# A nanobody against a bacterial tRNA-specific adenosine deaminase

The starting design is a 126-residue nanobody that lies along a helix of the bacterial tRNA-specific adenosine deaminase and reaches into the neighboring loops with its CDR3. All structures and binding effects described here, however plausible, are computed predictions and have not been measured.

Target: MDDMYWMEQALEQARRAQAVGEVPVGAVLVADSRVIGTGRNAPVSTRDPTAHAEIGALRSAADARGNYRLPGTVLYVTVEPCTMCVGAIVHARVARVVFGAAEPKAGASDLFADARYNHRVAVTGGVLAEECGALLSAFFRSRRGSV

Starting nanobody: QVQLVESGGGLVQAGGSLRLSCAASGNIDSNYEMGWYRQTPGSQRELVATILYLYYGNAGNTNYVDSVKGRFTISGDNAKNTVYLQMSSLKPEDTAVYYCNLFIFNFRLGDYEDYWGQGTQVTVSS

The two are predicted to dock like this:
């Protein structure tokens, strides 16, 4: 299974977020050729400002394994992680992050290289970026009123 | 502040062609979508064609209203923040004011900015 295959699984989580009126960001955490955690953006419906797709995927996997550390895992997320999620991903000892669409204002994937962190996360961006971006663009268009 | 400059409208016979252009001035350091909407008197603006530009991105997805598919082509030059609408096989029902739109969004924060051109009249005579 290649990165595009797993990013398609993250996109399905994003579509589930869209279906309930959340900004469509999705994530899956992968180990041993299996999804071990899933998450979708849900801060509005949960009233939780930390309920990003990445956080959901990490929590899902950590609960299933009984451990907050998830070494040897790959996180797929449809949008570049923000500063909060970079920190969570590093603390979870995720080995690699693959993201779809870049986010120049709120995205913080450059922080994975910050010297303050004692764990290195390999980073790949741009996987299915056009598909990930198109889903988001359609969502924001649907949320603006009559033009 | 972003400003949009439109050009290329006019009067054309049915079956003819026109090319609209729209340039955005200012710094666009975000993911954004540019495109064209049109409006006839008494109606709301309707989407005609859009093109998505992703940061670090390849040329992005295009989107068209069904009534113009195969006749209109949107394209752009991301380095110049400019989009073009090539309109071919024009019909009288394409007569409208065409507005350039720049739609800037932040995927994580849910914010957006919406900018509109002044509009350019396209009139297709039978």
């Amino acid at each position: 299974m290649d990165d595009m295959y797993w990013m398609e699984q993250a996109l399905e989580q994003a579509r589930r977020a869209q279906a309930v009126g959340e900004v469509p960001v999705g994530a899956v955490l992968v180990a041993d050729s299996r999804v071990i955690g899933t998450g979708r953006n849900a801060p509005v419906s949960t009233r939780d400002p930390t309920a990003h797709a990445e956080i959901g995927a990490l929590r899902s996997a950590a609960d299933a394994r009984g451990n907050y550390r998830l070494p040897g895992t790959v996180l797929y997320v449809t949008v570049e992680p923000c500063t909060m999620c970079v920190g969570a991903i590093v603390h979870a000892r995720v080995a690699r992050v693959v993201f779809g669409a870049a986010e120049p204002k709120a995205g913080a994937s450059d922080l994975f290289a910050d010297a303050r962190y004692n764990h290195r996360v390999a980073v790949t961006g741009g996987v299915l970026a056009e598909e990930c971006g198109a889903l988001l663009s359609a969502f924001f268009r649907s949320r603006r009123g009559s033009v | 502040q972003v400003q949009l400059v439109e050009s290329g409208g006019g009067l054309v016979q049915a079956g003819g062609s026109l090319r609209l252009s729209c340039a955005a001035s200012g710094n666009i350091d975000s993911n954004y979508e540019m495109g064209w909407y049109r409006q006839t008197p008494g109606s709301q603006r309707e989407l005609v064609a859009t093109i998505l530009y992703l940061y670090y991105g390849n040329a992005g997805n295009t989107n068209y209203v069904d009534s113009v598919k195969g006749r209109f082509t949107i394209s752009g030059d991301n380095a110049k923040n400019t989009v073009y609408l090539q309109m071919s096989s024009l019909k009288p029902e394409d007569t409208a004011v065409y507005y350039c739109n720049l739609f800037i969004f932040n995927f994580r924060l849910g914010d957006y900015e919406d900018y509109w051109g002044q509009g350019t009249q396209v009139t297709v005579s039978s």

Numbering runs sequentially along each chain and follows no antibody scheme. Swaps always refer to the binder.

The target helix, from Ala129 to Arg141, is covered by the binder's Leu52, Leu54, Phe103, Phe105 and Phe107. Binder Arg108 reaches toward target His52 and Glu54, while CDR1 and CDR2 meet the target loop around Ala102 and Pro104. Beyond the helix, CDR3 and framework residues surround target Arg144. Each candidate is built on the best design so far, the incumbent, and compared with it.

## CDR3 and the target helix

The first candidate is G110K, at a CDR3 glycine that only grazes target Phe140. It is predicted to destabilize the complex. The lysine lies against target Val23, but framework Arg45 loses its contact with target Val147. Perhaps the loop needs glycine's flexibility more than it needs another contact.

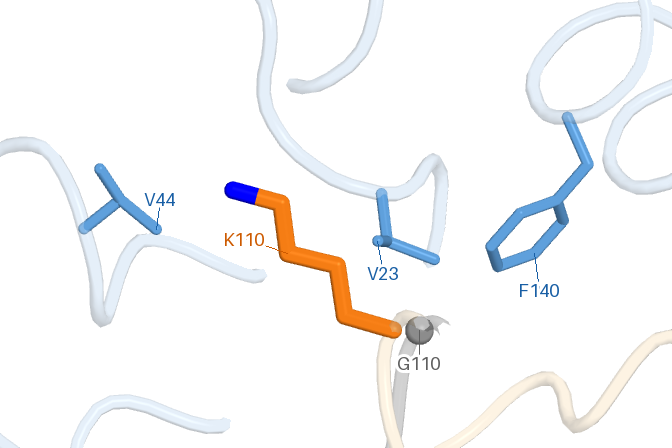
G110K with target Val23, Val44 and Phe140; in the close-ups the old side chain is gray, the new one orange and target residues blue. Each close-up shows one of several predicted models, with close polar atoms joined by dashes; the text follows the consensus of the predictions, so the two can differ.

F103L+F105R replaces two binder rings: Phe103 rests on target Phe140, Arg141 and Arg144, and Phe105 on target Ser137 and Phe140. The pair comes out behind in the prediction. Leu103 keeps only Arg144 and Arg105 only Phe140, while binder Phe107 and Tyr112 also shed contacts. Thinner hydrophobic cover over the helix is a likely cause, though the swaps cannot be judged separately.

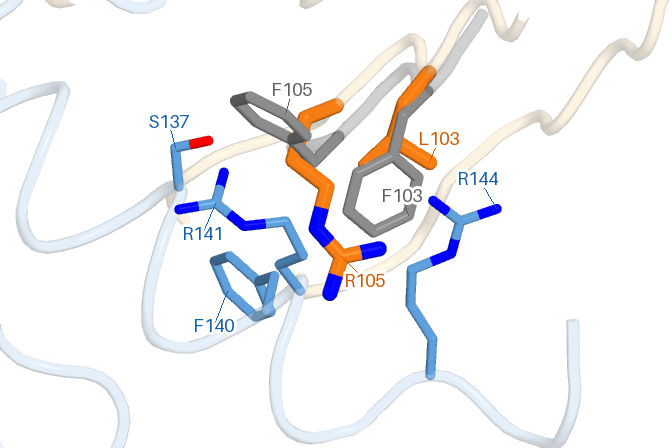
F103L and F105R with target Ser137, Phe140, Arg141 and Arg144.

In A59Q+F107Y, binder Ala59 starts at the fringe of target Glu130. Binder Phe107 sits among target Val79, Ala101, Gly133, Leu136 and Phe140, its backbone hydrogen-bonded to target Glu103. The calculation disfavors this candidate. Gln59 stays peripheral, and Tyr107 keeps most of the packing but loses Gly133. Its hydroxyl finds no partner, which may be costly in so nonpolar a pocket.

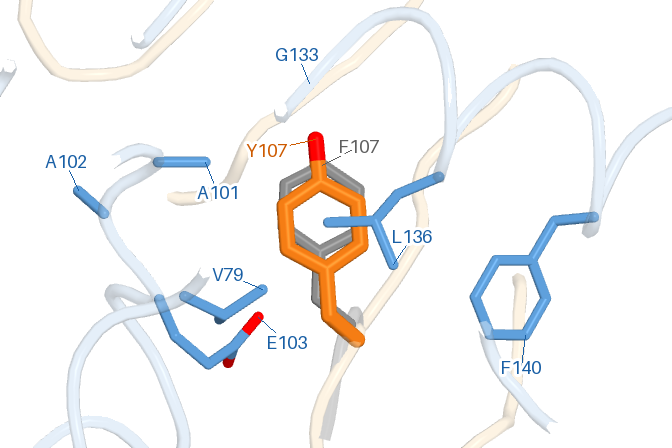
F107Y amid target Val79, Ala101, Ala102, Glu103, Gly133, Leu136 and Phe140.

## Polar contacts and their neighbors

E33I+A59V changes the same outlying alanine along with binder Glu33, which hydrogen-bonds to target Ser137 and forms a salt bridge with target Arg141. The result is expected to be a much weaker binder. No reliable pose emerges, so the new contacts cannot be read. Isoleucine can make neither of glutamate's polar interactions, which makes it the likelier culprit.

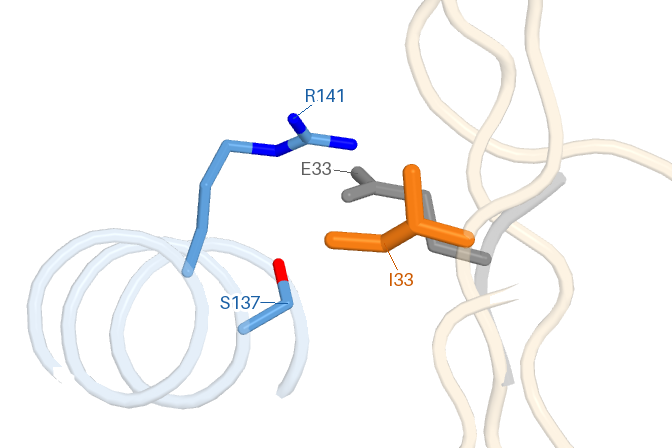
E33I with target Ser137 and Arg141.

R108N acts on a residue with many partners. Binder Arg108 pairs with target Glu54, hydrogen-bonds to target His52 and the backbone of Val79 and Glu80, and lies against Val79, Glu103 and Ala106. This swap alone is predicted to be strongly deleterious, and the binder's placement becomes uncertain. Asparagine is short and uncharged, so it presumably can neither reach those partners nor balance the glutamate.

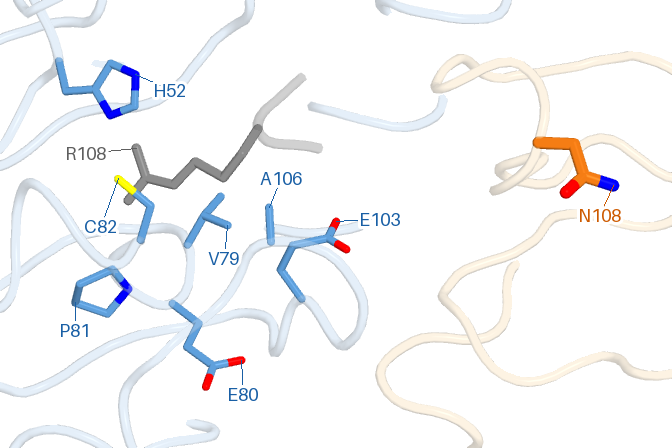
R108N, laid onto the earlier design's pose, with target His52, Val79, Glu80, Pro81, Cys82, Glu103 and Ala106.

Next is N31W+F105I. Binder Asn31 hydrogen-bonds to the backbone of target Ala102, and binder Phe105 covers target Ser137 and Phe140. The candidate falls far behind in the prediction, again without a trustworthy pose. A bulky indole may not fit the asparagine's place, and branched isoleucine may pack poorly where a flat ring lay. Either could be responsible.

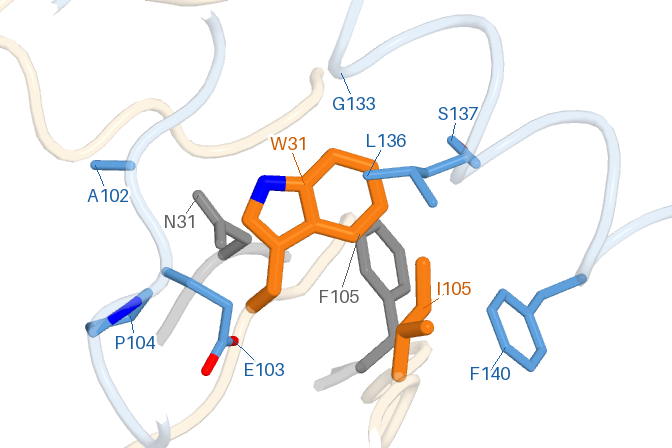
N31W and F105I with target Ala102, Glu103, Pro104, Gly133, Leu136, Ser137 and Phe140.

## CDR2 and the rim of the interface

Y55P+F107Y revisits the pocket around binder Phe107 and also replaces binder Tyr55, which leans on target Pro104. It is predicted to destabilize the complex severely. Pro55 touches target Ala102 and Pro104, Tyr107 trades Ala101 and Gly133 for Glu103, and binder Asp29 gains a salt bridge to target Lys105. The deficit exceeds that of the earlier Tyr107 candidate, hinting that proline strains CDR2 despite the added contacts.

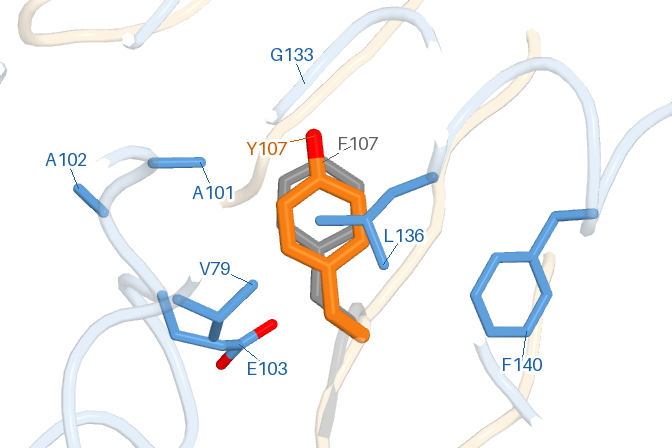
F107Y with target Val79, Ala101, Ala102, Glu103, Gly133, Leu136 and Phe140.

L52G removes a side chain that sits on target Gly133, Ala134 and Ser137. A weaker binder is expected. Gly52 has no lasting contact, and new packing by binder Asn31 and Phe107 does not compensate. These small target residues leave a flat stretch of helix, which probably needs a sizeable hydrophobic partner to cover it.

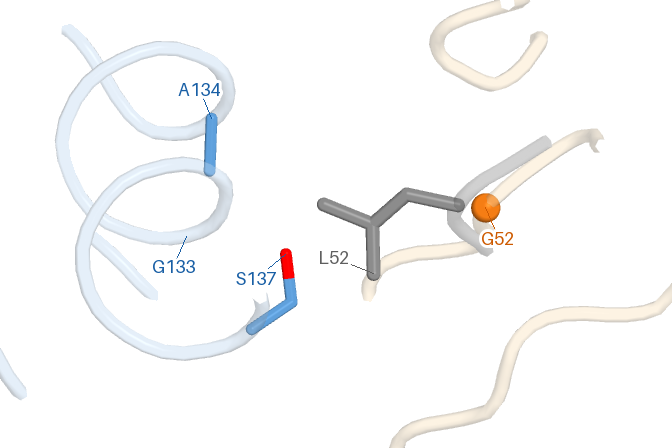
L52G over target Gly133, Ala134 and Ser137.

G57T+D111E alters binder Gly57, which has no persistent target contact, and binder Asp111, which brushes target Phe140. The calculation favors the pair, and it becomes the incumbent. Thr57 remains off the target, Glu111 still only brushes Phe140, and binder Phe107 loses target Val79. The contacts do not explain the gain.

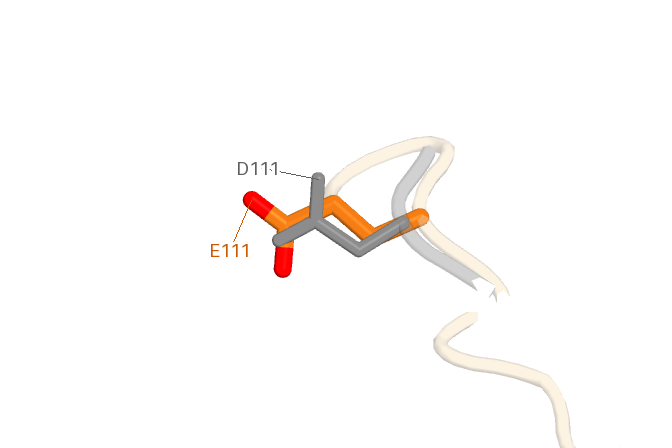
D111E, with no target residue close enough to be drawn.

## The Leu136 pocket and the Lys105 loop

Y55L+F107A changes binder Tyr55, on target Pro104, and binder Phe107, now against target Ala101, Gly133, Leu136 and Phe140. The combination is predicted to be neutral, and the incumbent stays. Leu55 still meets Pro104, while Ala107 keeps Leu136 and the backbone hydrogen bond to target Glu103. Binder Phe105 now reaches Leu136 too, perhaps making up for some lost packing. In this setting, at least, the ring at 107 appears dispensable.

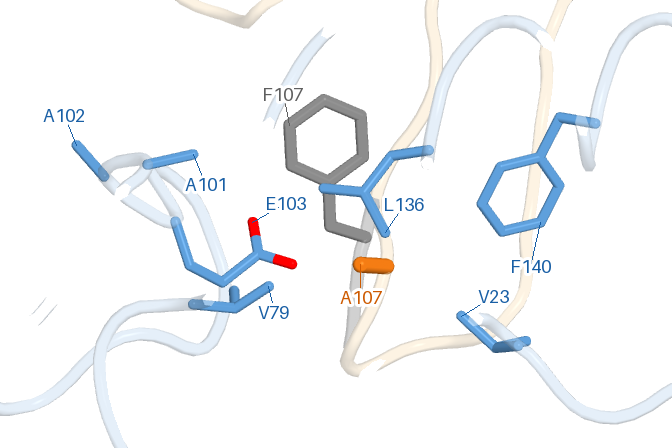
F107A with target Val23, Val79, Ala101, Ala102, Glu103, Leu136 and Phe140.

In Y56G+N106Y, binder Tyr56 starts against target Ala102, while binder Asn106 only skims target Glu103, Lys105, Ala106 and Phe140. This candidate is predicted to stabilize the complex, and both swaps are carried forward. Gly56 loses touch with the target, but Tyr106 packs against Lys105, and binder Leu109 settles on Lys105 and Ala106. An aromatic ring suits lysine's long aliphatic stem, although a more flexible CDR2 could also contribute.

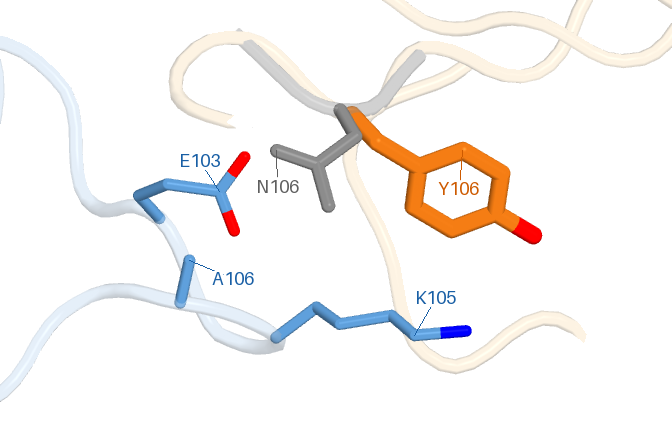
N106Y beside target Glu103, Lys105 and Ala106.

F107H+L109W replaces the binder's pocket phenylalanine and that leucine on target Lys105 and Ala106. The calculation strongly disfavors it. His107 adds a hydrogen bond to target Glu103 but gives up Ala101 and Gly133. Trp109 keeps leucine's partners, and binder Asp114 stops packing on target Arg144. Burying a polar ring may cost more than the hydrogen bond returns, or the tryptophan may crowd the loop.

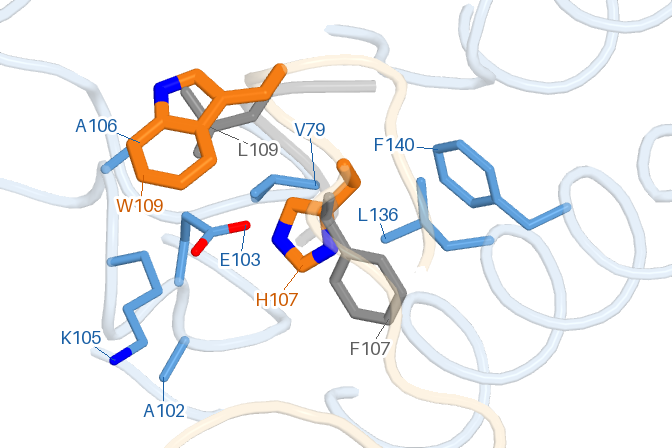
F107H and L109W with target Val79, Ala102, Glu103, Lys105, Ala106, Leu136 and Phe140.

## Along the helix to Arg144

L54H+F107N combines another change in the Phe107 pocket with one at binder Leu54, which spans target Ala129, Glu130 and Gly133. It comes out far behind in the prediction. His54 retains only Gly133. Asn107 keeps target Leu136 and hydrogen-bonds to the backbone of target Ala102, while binder Asn31 loses its own bond there. Since alanine at 107 was tolerated, added polarity at either site seems a better explanation than the missing ring.

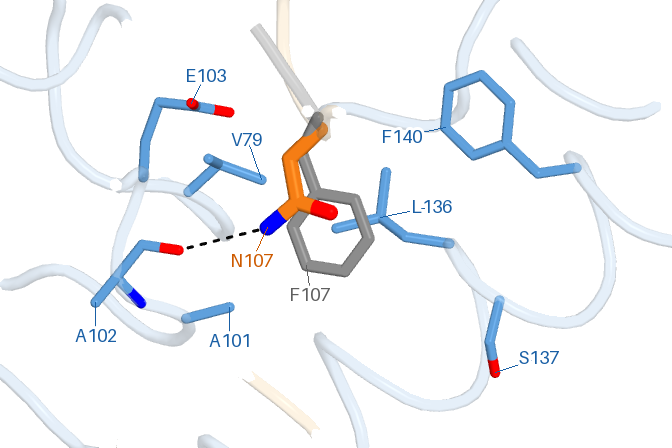
F107N with target Val79, Ala101, Ala102, Glu103, Leu136, Ser137 and Phe140.

S30W+L54W enlarges the same leucine and binder Ser30, which is in marginal contact with target Pro104. The pair is predicted to be highly deleterious. Trp30 reaches target Pro104 and Lys105, but Trp54 shifts to Gly133 and Ala134, leaving Ala129 and Glu130. Binder Phe107 and Asp114 also lose packing, suggesting that the extra bulk disturbs the fit more widely.

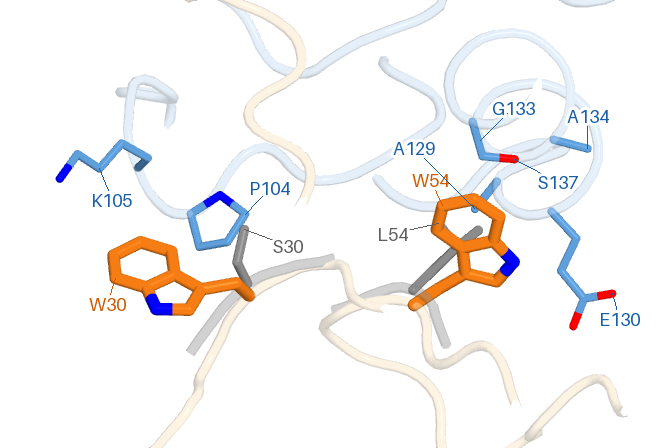
S30W and L54W with target Pro104, Lys105, Ala129, Glu130, Gly133, Ala134 and Ser137.

F103M swaps the binder ring lying on target Phe140, Arg141 and Arg144. It is expected to give a stronger binder and becomes the incumbent. Met103 keeps all those partners, and binder Tyr112 gains Phe140, though the backbone of binder Arg108 loses a hydrogen bond to target Glu103. Long, flexible methionine probably molds to this surface better than a rigid ring, with a reach that the earlier leucine lacked.

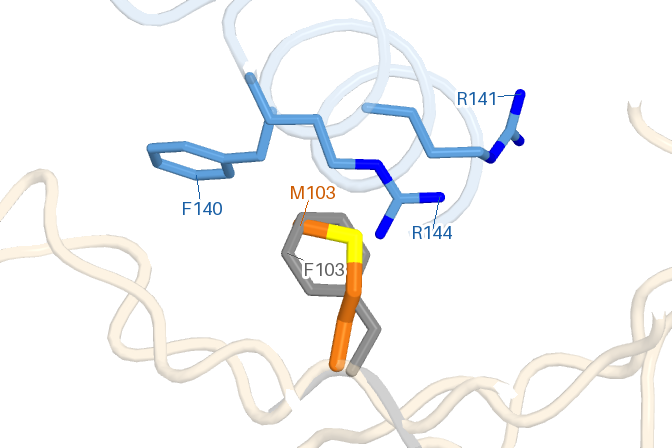
F103M against target Phe140, Arg141 and Arg144.

Y106Q+D114N changes binder Tyr106, on target Lys105, and binder Asp114, which packs against target Arg144 and forms a salt bridge with it. The prediction comes out about level, so the incumbent stands. Gln106 still lies on Lys105, and Asn114 holds Arg144 through packing and a hydrogen bond. Keeping these contacts may matter more than the ring or the charge.

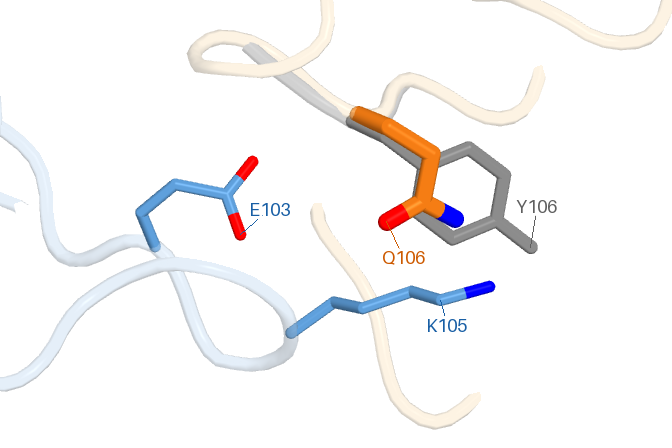
Y106Q beside target Glu103 and Lys105.

S30A+F105W trims binder Ser30, at the edge of target Glu103 and Pro104, and enlarges binder Phe105, on target Ser137 and Phe140. A much weaker binder is expected. Ala30 remains marginal, while Trp105 extends to target Arg141 and binder Met103 loses both Phe140 and Arg141. The indole seems to compete with its neighbor for the same surface.

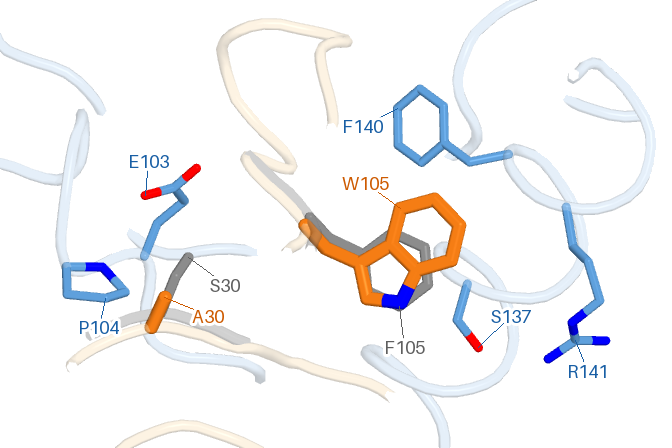
S30A and F105W with target Glu103, Pro104, Ser137, Phe140 and Arg141.

## What this target wants

The best design carries Y56G+G57T+F103M+N106Y+D111E. It is expected to be a much stronger binder than the start, and its interface is modelled with confidence.

Best design: QVQLVESGGGLVQAGGSLRLSCAASGNIDSNYEMGWYRQTPGSQRELVATILYLYGTNAGNTNYVDSVKGRFTISGDNAKNTVYLQMSSLKPEDTAVYYCNLMIFYFRLGEYEDYWGQGTQVTVSS

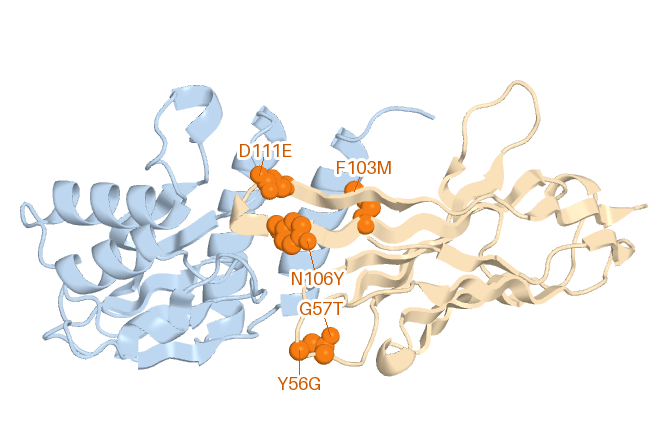
The whole final complex, with the target pale blue, the binder pale orange and side chains that differ from the start as orange spheres.

The predictions favor a long, positively charged anchor at binder position 108, with arginine reaching target His52, Glu54 and the nearby backbone. They also favor well-fitted hydrophobic cover along the helix: leucine at binder positions 52 and 54, methionine at 103 and phenylalanine at 105. Position 107 seems to want a nonpolar side chain, either phenylalanine or, with Leu55, alanine. Binder Glu33, opposite target Arg141, and Asn31, at the backbone of target Ala102, look worth keeping, though neither was changed alone.

The edges allow more choice. Tyrosine or glutamine at binder position 106 can lie along target Lys105, and aspartate or asparagine at 114 can hold target Arg144.

The calculations argue against shortening Arg108, stripping Leu52 or putting lysine in place of Gly110. On the less direct evidence of paired swaps, they also discourage polar side chains at 107, proline at 55 and tryptophan in the positions tried. Several disfavored candidates gain contacts, so the predictions appear to reward a side chain that fits its patch of target without displacing its neighbors.